# Fitting a minibinder to a TetR-type protein

The surface this binder covers is a patch of helices and loops, where aromatic and aliphatic side chains lie among charged and polar ones. It belongs to an HTH tetR-type domain-containing protein from Enterococcus devriesei.

Target sequence: MKRKDDTKRTKMLDAAAEIILQEGAAAISTIKVAKAVGVAQSNVYLYFKNKNDLLLNTYQRELSRIRSAGDTFQYFNDAALPIEQRVESYVHSIYDYAIEHPDSLTLIEQIKMLNLSEMDLFNTDTVVIDLITEAIQQGYLKNLPVNLHMVTVFNIMHRHALNLKENLYSKDQYSYKEISQMVLDAIKATKR

Starting minibinder, 64 residues: SKALRNFLEVLDAMVAQAIKDGLPDDKIKQAIYRLSFEKFIYGSEITKEELIEAAKKILKDLKQ

Predicted structure:
């Protein structure tokens, strides 16, 4: 396990995440995080430069969690699979993650809305970008911007997970197969 | 389980057809891998009929 100071850093990020979920990303401050952890504000500055540094590190942690999650991530660039199955693996990965960790996707969306200048350093997931680009080039996906395809998958799965969490409908009523088909139909090229 | 039995039956039929079609060993292994992926992704939700259709598509693609 990491050193004792890594545990404090983790508690501060956890507190920041909770504040963002309850009050929105714009409400974050070093004072609020210090109060939530029960430490002096000076202690927070040992780990984070300012509130934007808290936001960026929270964002980075959630992106890293997505990349580490799920059994299907390794298939995105698996040369033994055709492009259709590699895209299916991406959809499945986002679905599984959204069901298991809907708050993680909420954190990502909340922080993205602030449009912080350094966020581009963390948004360059070349594996997913290359997958979607190749799928467009092969004519499998609509010839539309890569980020719009990614947002379509991300936001539909996120909303579905929130609807389940809020009991708007049950998991037994709408299966992975049905939800993934809706998403795939939205992004797949129309043959004409 | 029924889902596993359905998968193994379709897998066996697909491999038999691939051998009959003269596919080399590396393409037969790819066919097995691709059909197994469909079963993995959809679990018990994929029907025997859907597995059969996937197997047909896989063999068509690999003959090219």
């Amino acid at each position: 396990m990491k050193r004792k100071d890594d545990t404090k850093r983790t508690k501060m990020l956890d507190a920041a995440a909770e504040i963002i979920l309850q009050e929105g990303a714009a409400a974050i401050s070093t004072i609020k995080v210090a109060k939530a952890v029960g430490v002096a504000q000076s202690n927070v500055y040992l780990y984070f430069k300012n509130k934007n540094d808290l936001l960026l590190n929270t964002y980075q942690r959630e992106l890293s969690r997505i990349r580490s999650a799920g059994d299907t991530f390794q298939y995105f660039n698996d040369a033994a699979l055709p492009i259709e199955q590699r895209v299916e693996s991406y959809v499945h990965s986002i679905y599984d993650y959204a069901i298991e960790h809907p708050d993680s996707l909420t954190l990502i969306e909340q922080i993205k809305m602030l449009n912080l200048s350094e966020m581009d350093l963390f948004n360059t997931d070349t594996v997913v970008i290359d997958l979607i680009t190749e799928a467009i080039q092969q004519g499998y996906l609509k010839n539309l911007p890569v980020n719009l395809h990614m947002v379509t998958v991300f936001n539909i799965m996120h909303r579905h997970a929130l609807n389940l969490k809020e009991n708007l409908y049950s998991k037994d009523q709408y299966s992975y197969k049905e939800i993934s088909q809706m998403v795939l139909d939205a992004i797949k090229a129309t043959k004409r | 389980s029924k889902a596993l039995r359905n998968f193994l039956e379709v897998l066996d039929a697909m491999v038999a057809q691939a051998i009959k079609d003269g596919l080399p060993d590396d393409k037969i292994k790819q066919a097995i891998y691709r059909l197994s992926f469909e079963k993995f992704i959809y679990g018990s939700e994929i029907t025997k009929e859907e597995l059969i259709e996937a197997a047909k598509k896989i063999l068509k693609d690999l003959k090219q």

The binder meets the target mainly through its second helix, with help from the following loop and third helix. All structures and outcomes here are computed, not measured.

## 1. E38K

Is E38K predicted to strengthen, weaken or preserve binding? Strengthen, by this estimate. The glutamate hydrogen-bonds to target Q85 but sits near the negative E88. Lysine turns that likely repulsion into a salt bridge. Binder Y42 also gains contact with target E88, and binder K57 pairs with target E84. The change stays.

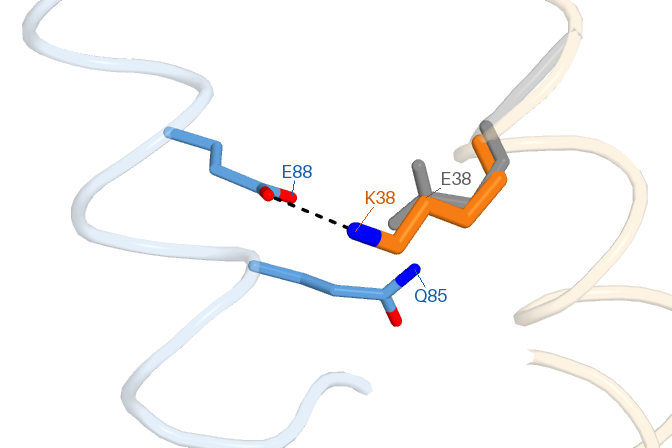
E38K beside Q85 and E88, with the old side chain gray, the new one orange and target residues blue. Dashes in these pictures mark polar contacts in a single prediction; the text goes by what most predictions agree on, which may be fewer bonds.

## 2. Y33R

Does Y33R make the modelled association less stable? Yes, much less. Tyrosine hydrogen-bonds to target D78 and rests against D78, A80 and L81. Arginine yields no reliable placement, suggesting that an attractive charge cannot replace the ring's fit.

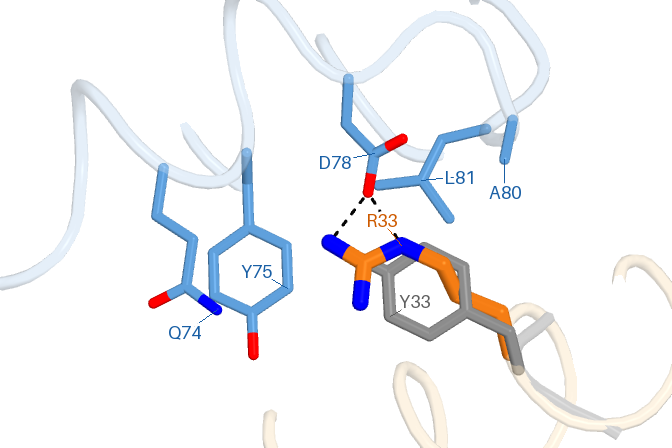
Y33R near target Y75, D78, A80 and L81.

## 3. F37I and E45K

Do F37I and E45K push predicted affinity up or down? Far down, leaving the binder's position uncertain. F37 nestles among target Y75, L81, Q85 and S89, while binder E45 hydrogen-bonds to target S175 and K177. Either removing the ring or reversing the charge could be responsible.

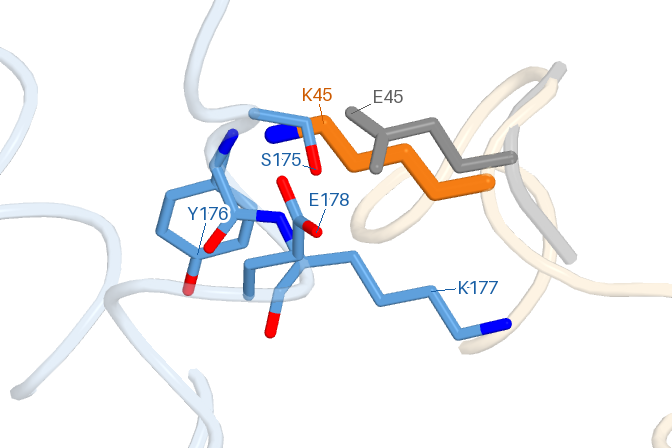
E45K overlaid on the earlier pose, near target S175 and K177.

## 4. R34K

What is R34K expected to do to binding? Weaken it greatly. Arginine touches target P82 and hydrogen-bonds to the backbone of A80. Lysine keeps the charge but gives no convincing complex, so charge alone seems insufficient here.

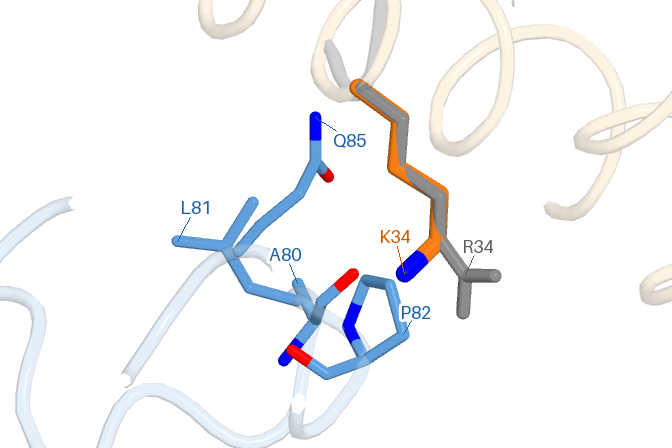
R34K overlaid on the earlier pose, near target A80 and P82.

## 5. E45D and E50W

Do E45D and E50W destabilize the predicted complex? Yes, severely, and no dependable arrangement emerges. Aspartate shortens the side chain that reaches target S175, and tryptophan cannot keep E50's salt bridge to target K177. Their effects cannot be separated.

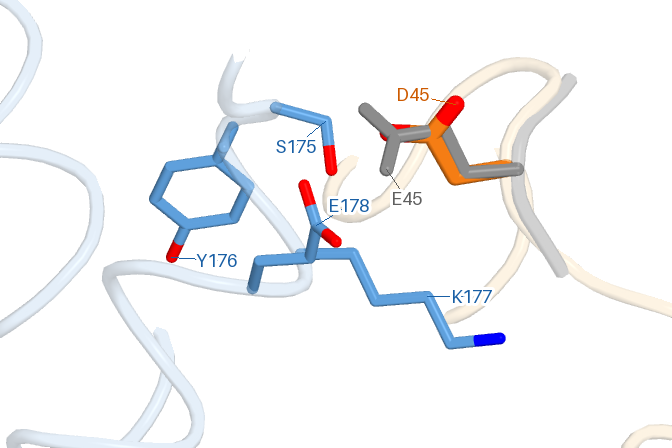
E45D overlaid on the earlier pose, near target S175 and K177.

## 6. A16K and R34I

Which way do A16K and R34I move computed affinity? Up. Isoleucine gives up the hydrogen bond to target A80 but lies against P82 and Q85. Binder Q30 takes over that bond, and K38 gains a salt bridge to target E84. Position 16 has no lasting contact before or after, though it may still contribute. Both changes carry forward.

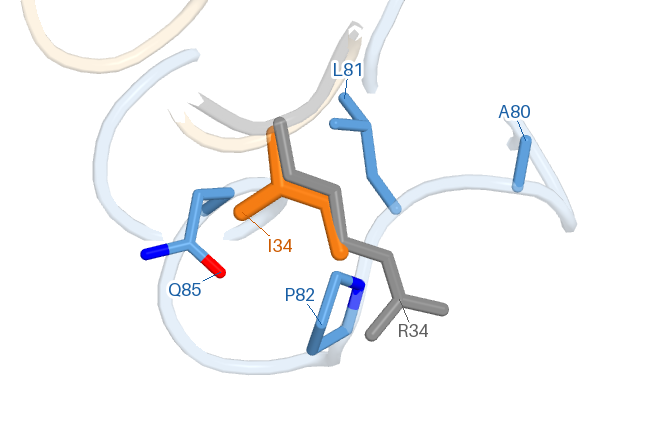
R34I beside target A80, P82 and Q85.

## 7. Y33V, F37H and K38M

Do Y33V, F37H and K38M strengthen or weaken modelled binding? They weaken it sharply, with no clear docking position. Together they alter the aromatic cover over target L81 and remove the charge that pairs with target E84 and E88. Any of these could matter.

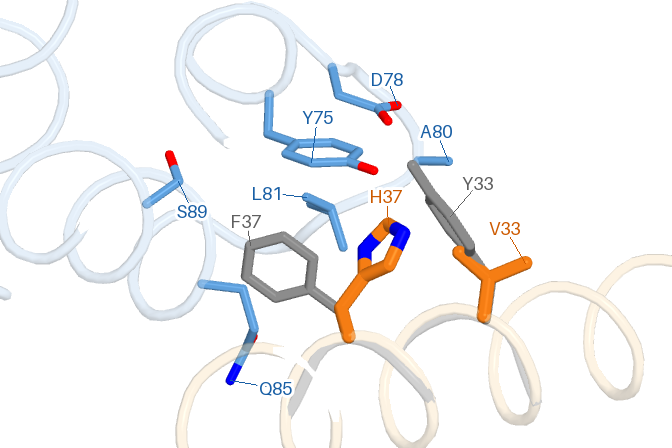
F37H and Y33V overlaid on the earlier pose, near target Y75, D78 and L81.

## 8. F40K

Is the association predicted to be less stable with F40K? Yes, far less. Phenylalanine leans on target T72, and the lysine variant cannot be placed reliably. Lost packing may be the cost in this setting.

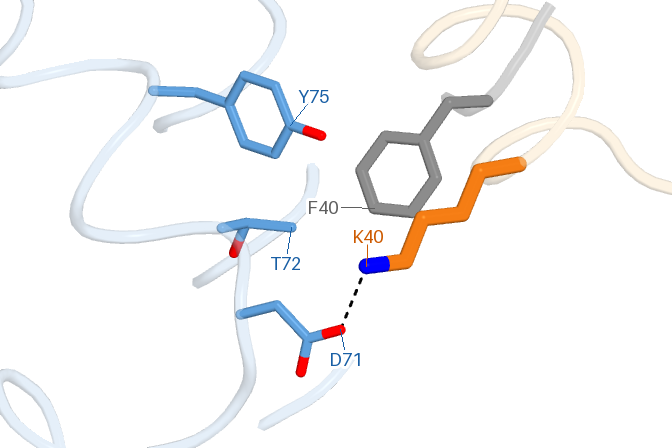
F40K beside target D71, T72 and Y75.

## 9. I46D

Does I46D raise or lower expected affinity? It lowers it steeply, leaving no trustworthy pose. This loop isoleucine has no regular partner on the target, so the contacts do not explain the result.

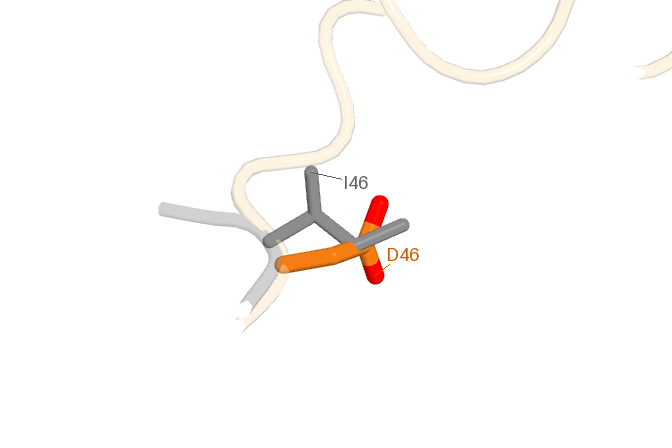
I46D overlaid on the earlier pose, with no target residue close enough to draw.

## 10. N6D, I46D and A54F

How does binding fare with N6D, I46D and A54F? It is predicted to be much weaker, with the binder's placement unresolved. None of the original residues steadily touches the target. I46D is a suspect, given its result alone.

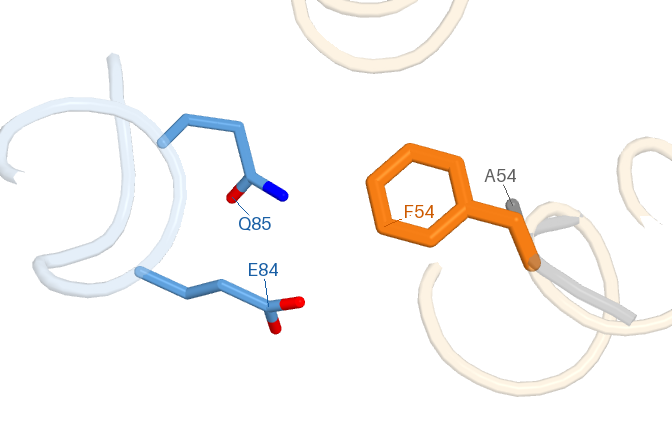
A54F overlaid on the earlier pose, near target E84 and Q85.

## 11. A54F

Does A54F alone loosen the modelled association? No, it becomes more stable. Phenylalanine reaches from the third helix to target Q85, which alanine does not, apparently outweighing the loss of binder K38's salt bridge to target E84. The previous combination hid a useful change, which now joins the best design so far.

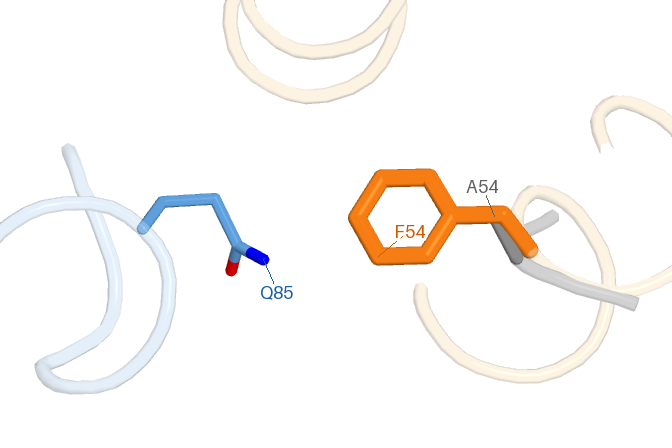
A54F beside target Q85.

## 12. Q30L, Y33H and Y42F

Do Q30L, Y33H and Y42F send predicted affinity up or down? Well down, with no credible pose. The original side chains hydrogen-bond to the target's A80 backbone, D78 and E88, respectively. Leucine and phenylalanine cannot make those bonds and histidine has less reach, but the blame cannot be divided.

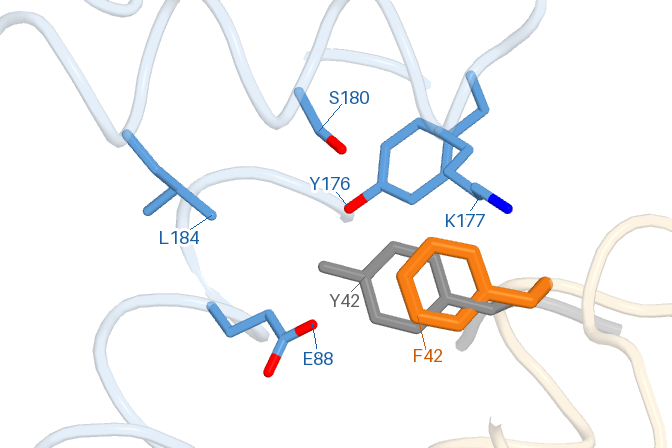
Y42F near target E88, Y176 and K177.

## 13. K39F, F40K and I46D

Do K39F, F40K and I46D strengthen, weaken or preserve binding? Strengthen, by this prediction, and all three are kept. In the best design so far, none of these positions holds a steady contact, not even F40. Now K40 forms a salt bridge with target D71 and lies against Y75, while binder D46 pairs with target K177. Binder F39 finds no partner.

Elsewhere, target E88 loses its salt bridge to binder K38 and its hydrogen bond to Y42, and binder F54 leaves target Q85. F40K and I46D each fared badly alone, so context seems decisive, whether that means F39, the earlier A54F or their pairing.

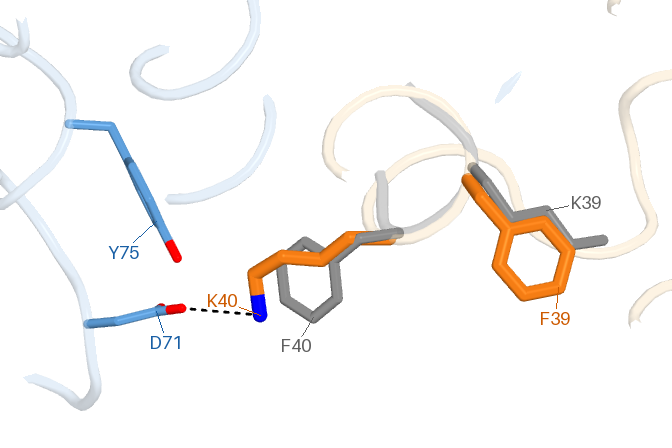
F40K and K39F, with target D71 and Y75.

## 14. I34R

Does I34R make the computed complex less stable? Yes. Arginine reclaims the backbone of target A80 at the expense of binder Q30, although F54 again touches target Q85. This isolated reversal suggests that isoleucine packing, with Q30 supplying the hydrogen bond, is the better arrangement.

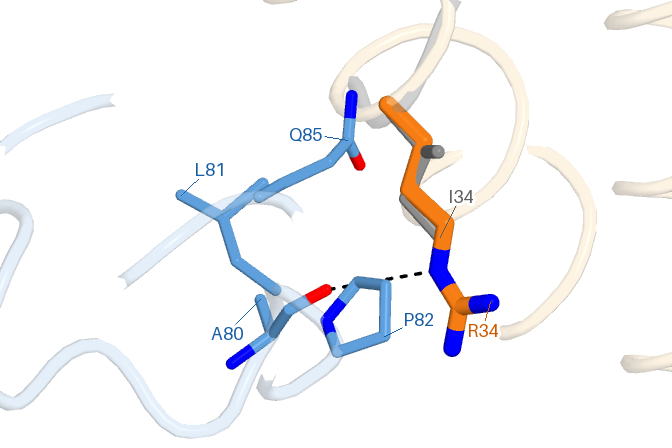
I34R beside target A80, P82 and Q85.

## 15. Y42S

Where does Y42S take predicted affinity? Far down. Tyrosine spreads across target E88, Y176 and K177, while little serine reaches only Y176. Binder I41 picks up contact with target E88, apparently too little to replace the ring.

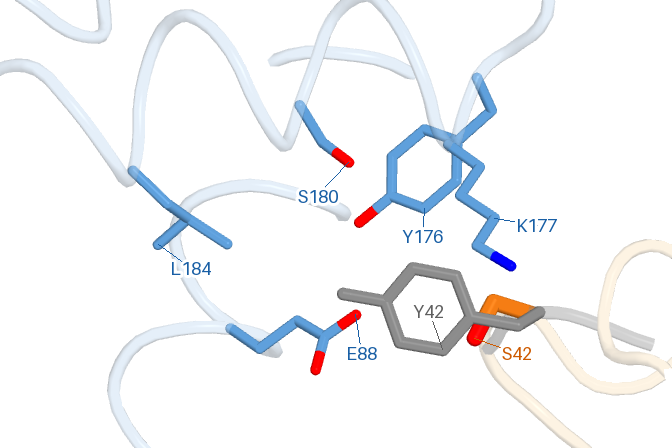
Y42S near target E88, Y176 and K177.

## 16. I34L and E45D

What is the estimate for I34L with E45D? Much weaker predicted binding. Leucine touches target L81 instead of P82. Aspartate bonds to the backbone of target Y176 and K177 but loses S175. Binder Y42 regains its bond to target E88, yet branching or reach seems to matter more.

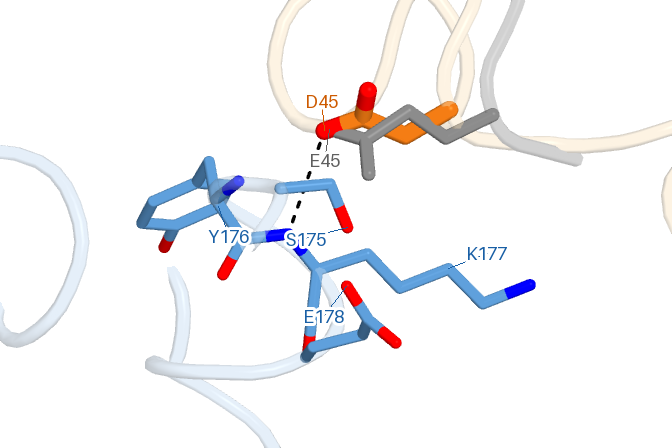
E45D beside target S175, Y176 and K177.

## 17. K29G, I34R and K40H

Do K29G, I34R and K40H reduce the complex's predicted stability? Yes, greatly, and its geometry becomes uncertain. I34R already hurts alone, histidine is unlikely to keep the salt bridge to target D71, and glycine may loosen the helix even though K29 has no steady target contact.

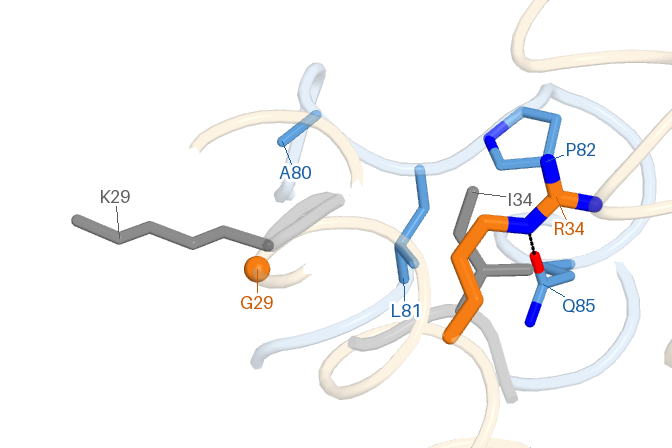
I34R and K29G, with target A80, P82 and Q85.

## 18. F37Q

Does F37Q move modelled affinity up or down? Sharply down. Glutamine still touches target Y75, L81 and Q85, but contact with S89 passes to binder I41. A flexible polar side chain probably fills this partly hydrophobic site less well than a ring.

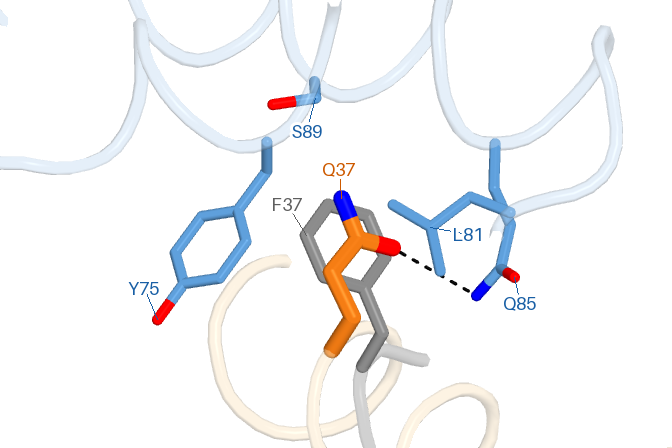
F37Q among target Y75, L81, Q85 and S89.

## What this target wants

The best design overall is variant 13, predicted to bind far better than the start. It carries A16K, R34I, E38K, K39F, F40K, I46D and A54F.

Final sequence: SKALRNFLEVLDAMVKQAIKDGLPDDKIKQAIYILSFKFKIYGSEDTKEELIEFAKKILKDLKQ

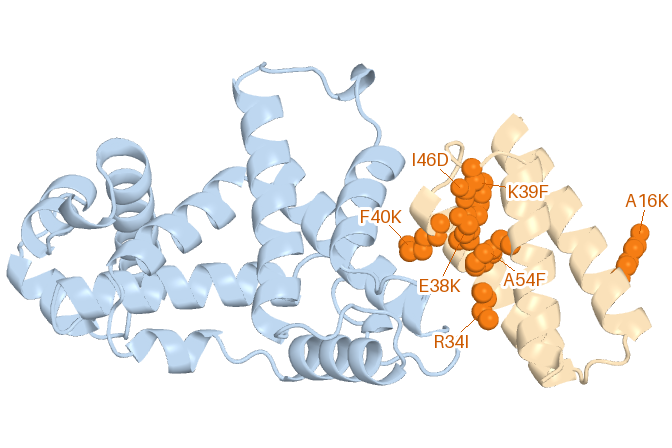
The final complex, with the target pale blue, the binder pale orange and changed side chains as orange spheres.

The predictions favor an aromatic face on the binder's second helix: Y33 against target D78, A80 and L81, F37 among target Y75, L81, Q85 and S89, and Y42 across target E88, Y176 and K177. Beside these, binder I34 covers target P82, I41 meets target H92 and Y176, and Q30 bonds to the target's A80 backbone.

Around that face, they favor complementary polar groups: K40 for target D71, E45 for target S175 and K177, and acidic D46 and E50 for target K177. K40 and D46 appear in an improvement only in combination, while K38 and F54 help when introduced but keep no steady contact in the final model.

The predictions argue against replacing the rings at binder positions 33, 37 and 42 with non-aromatic polar side chains, putting a positive charge at 34, or leaving an acid at 38 beside target E88.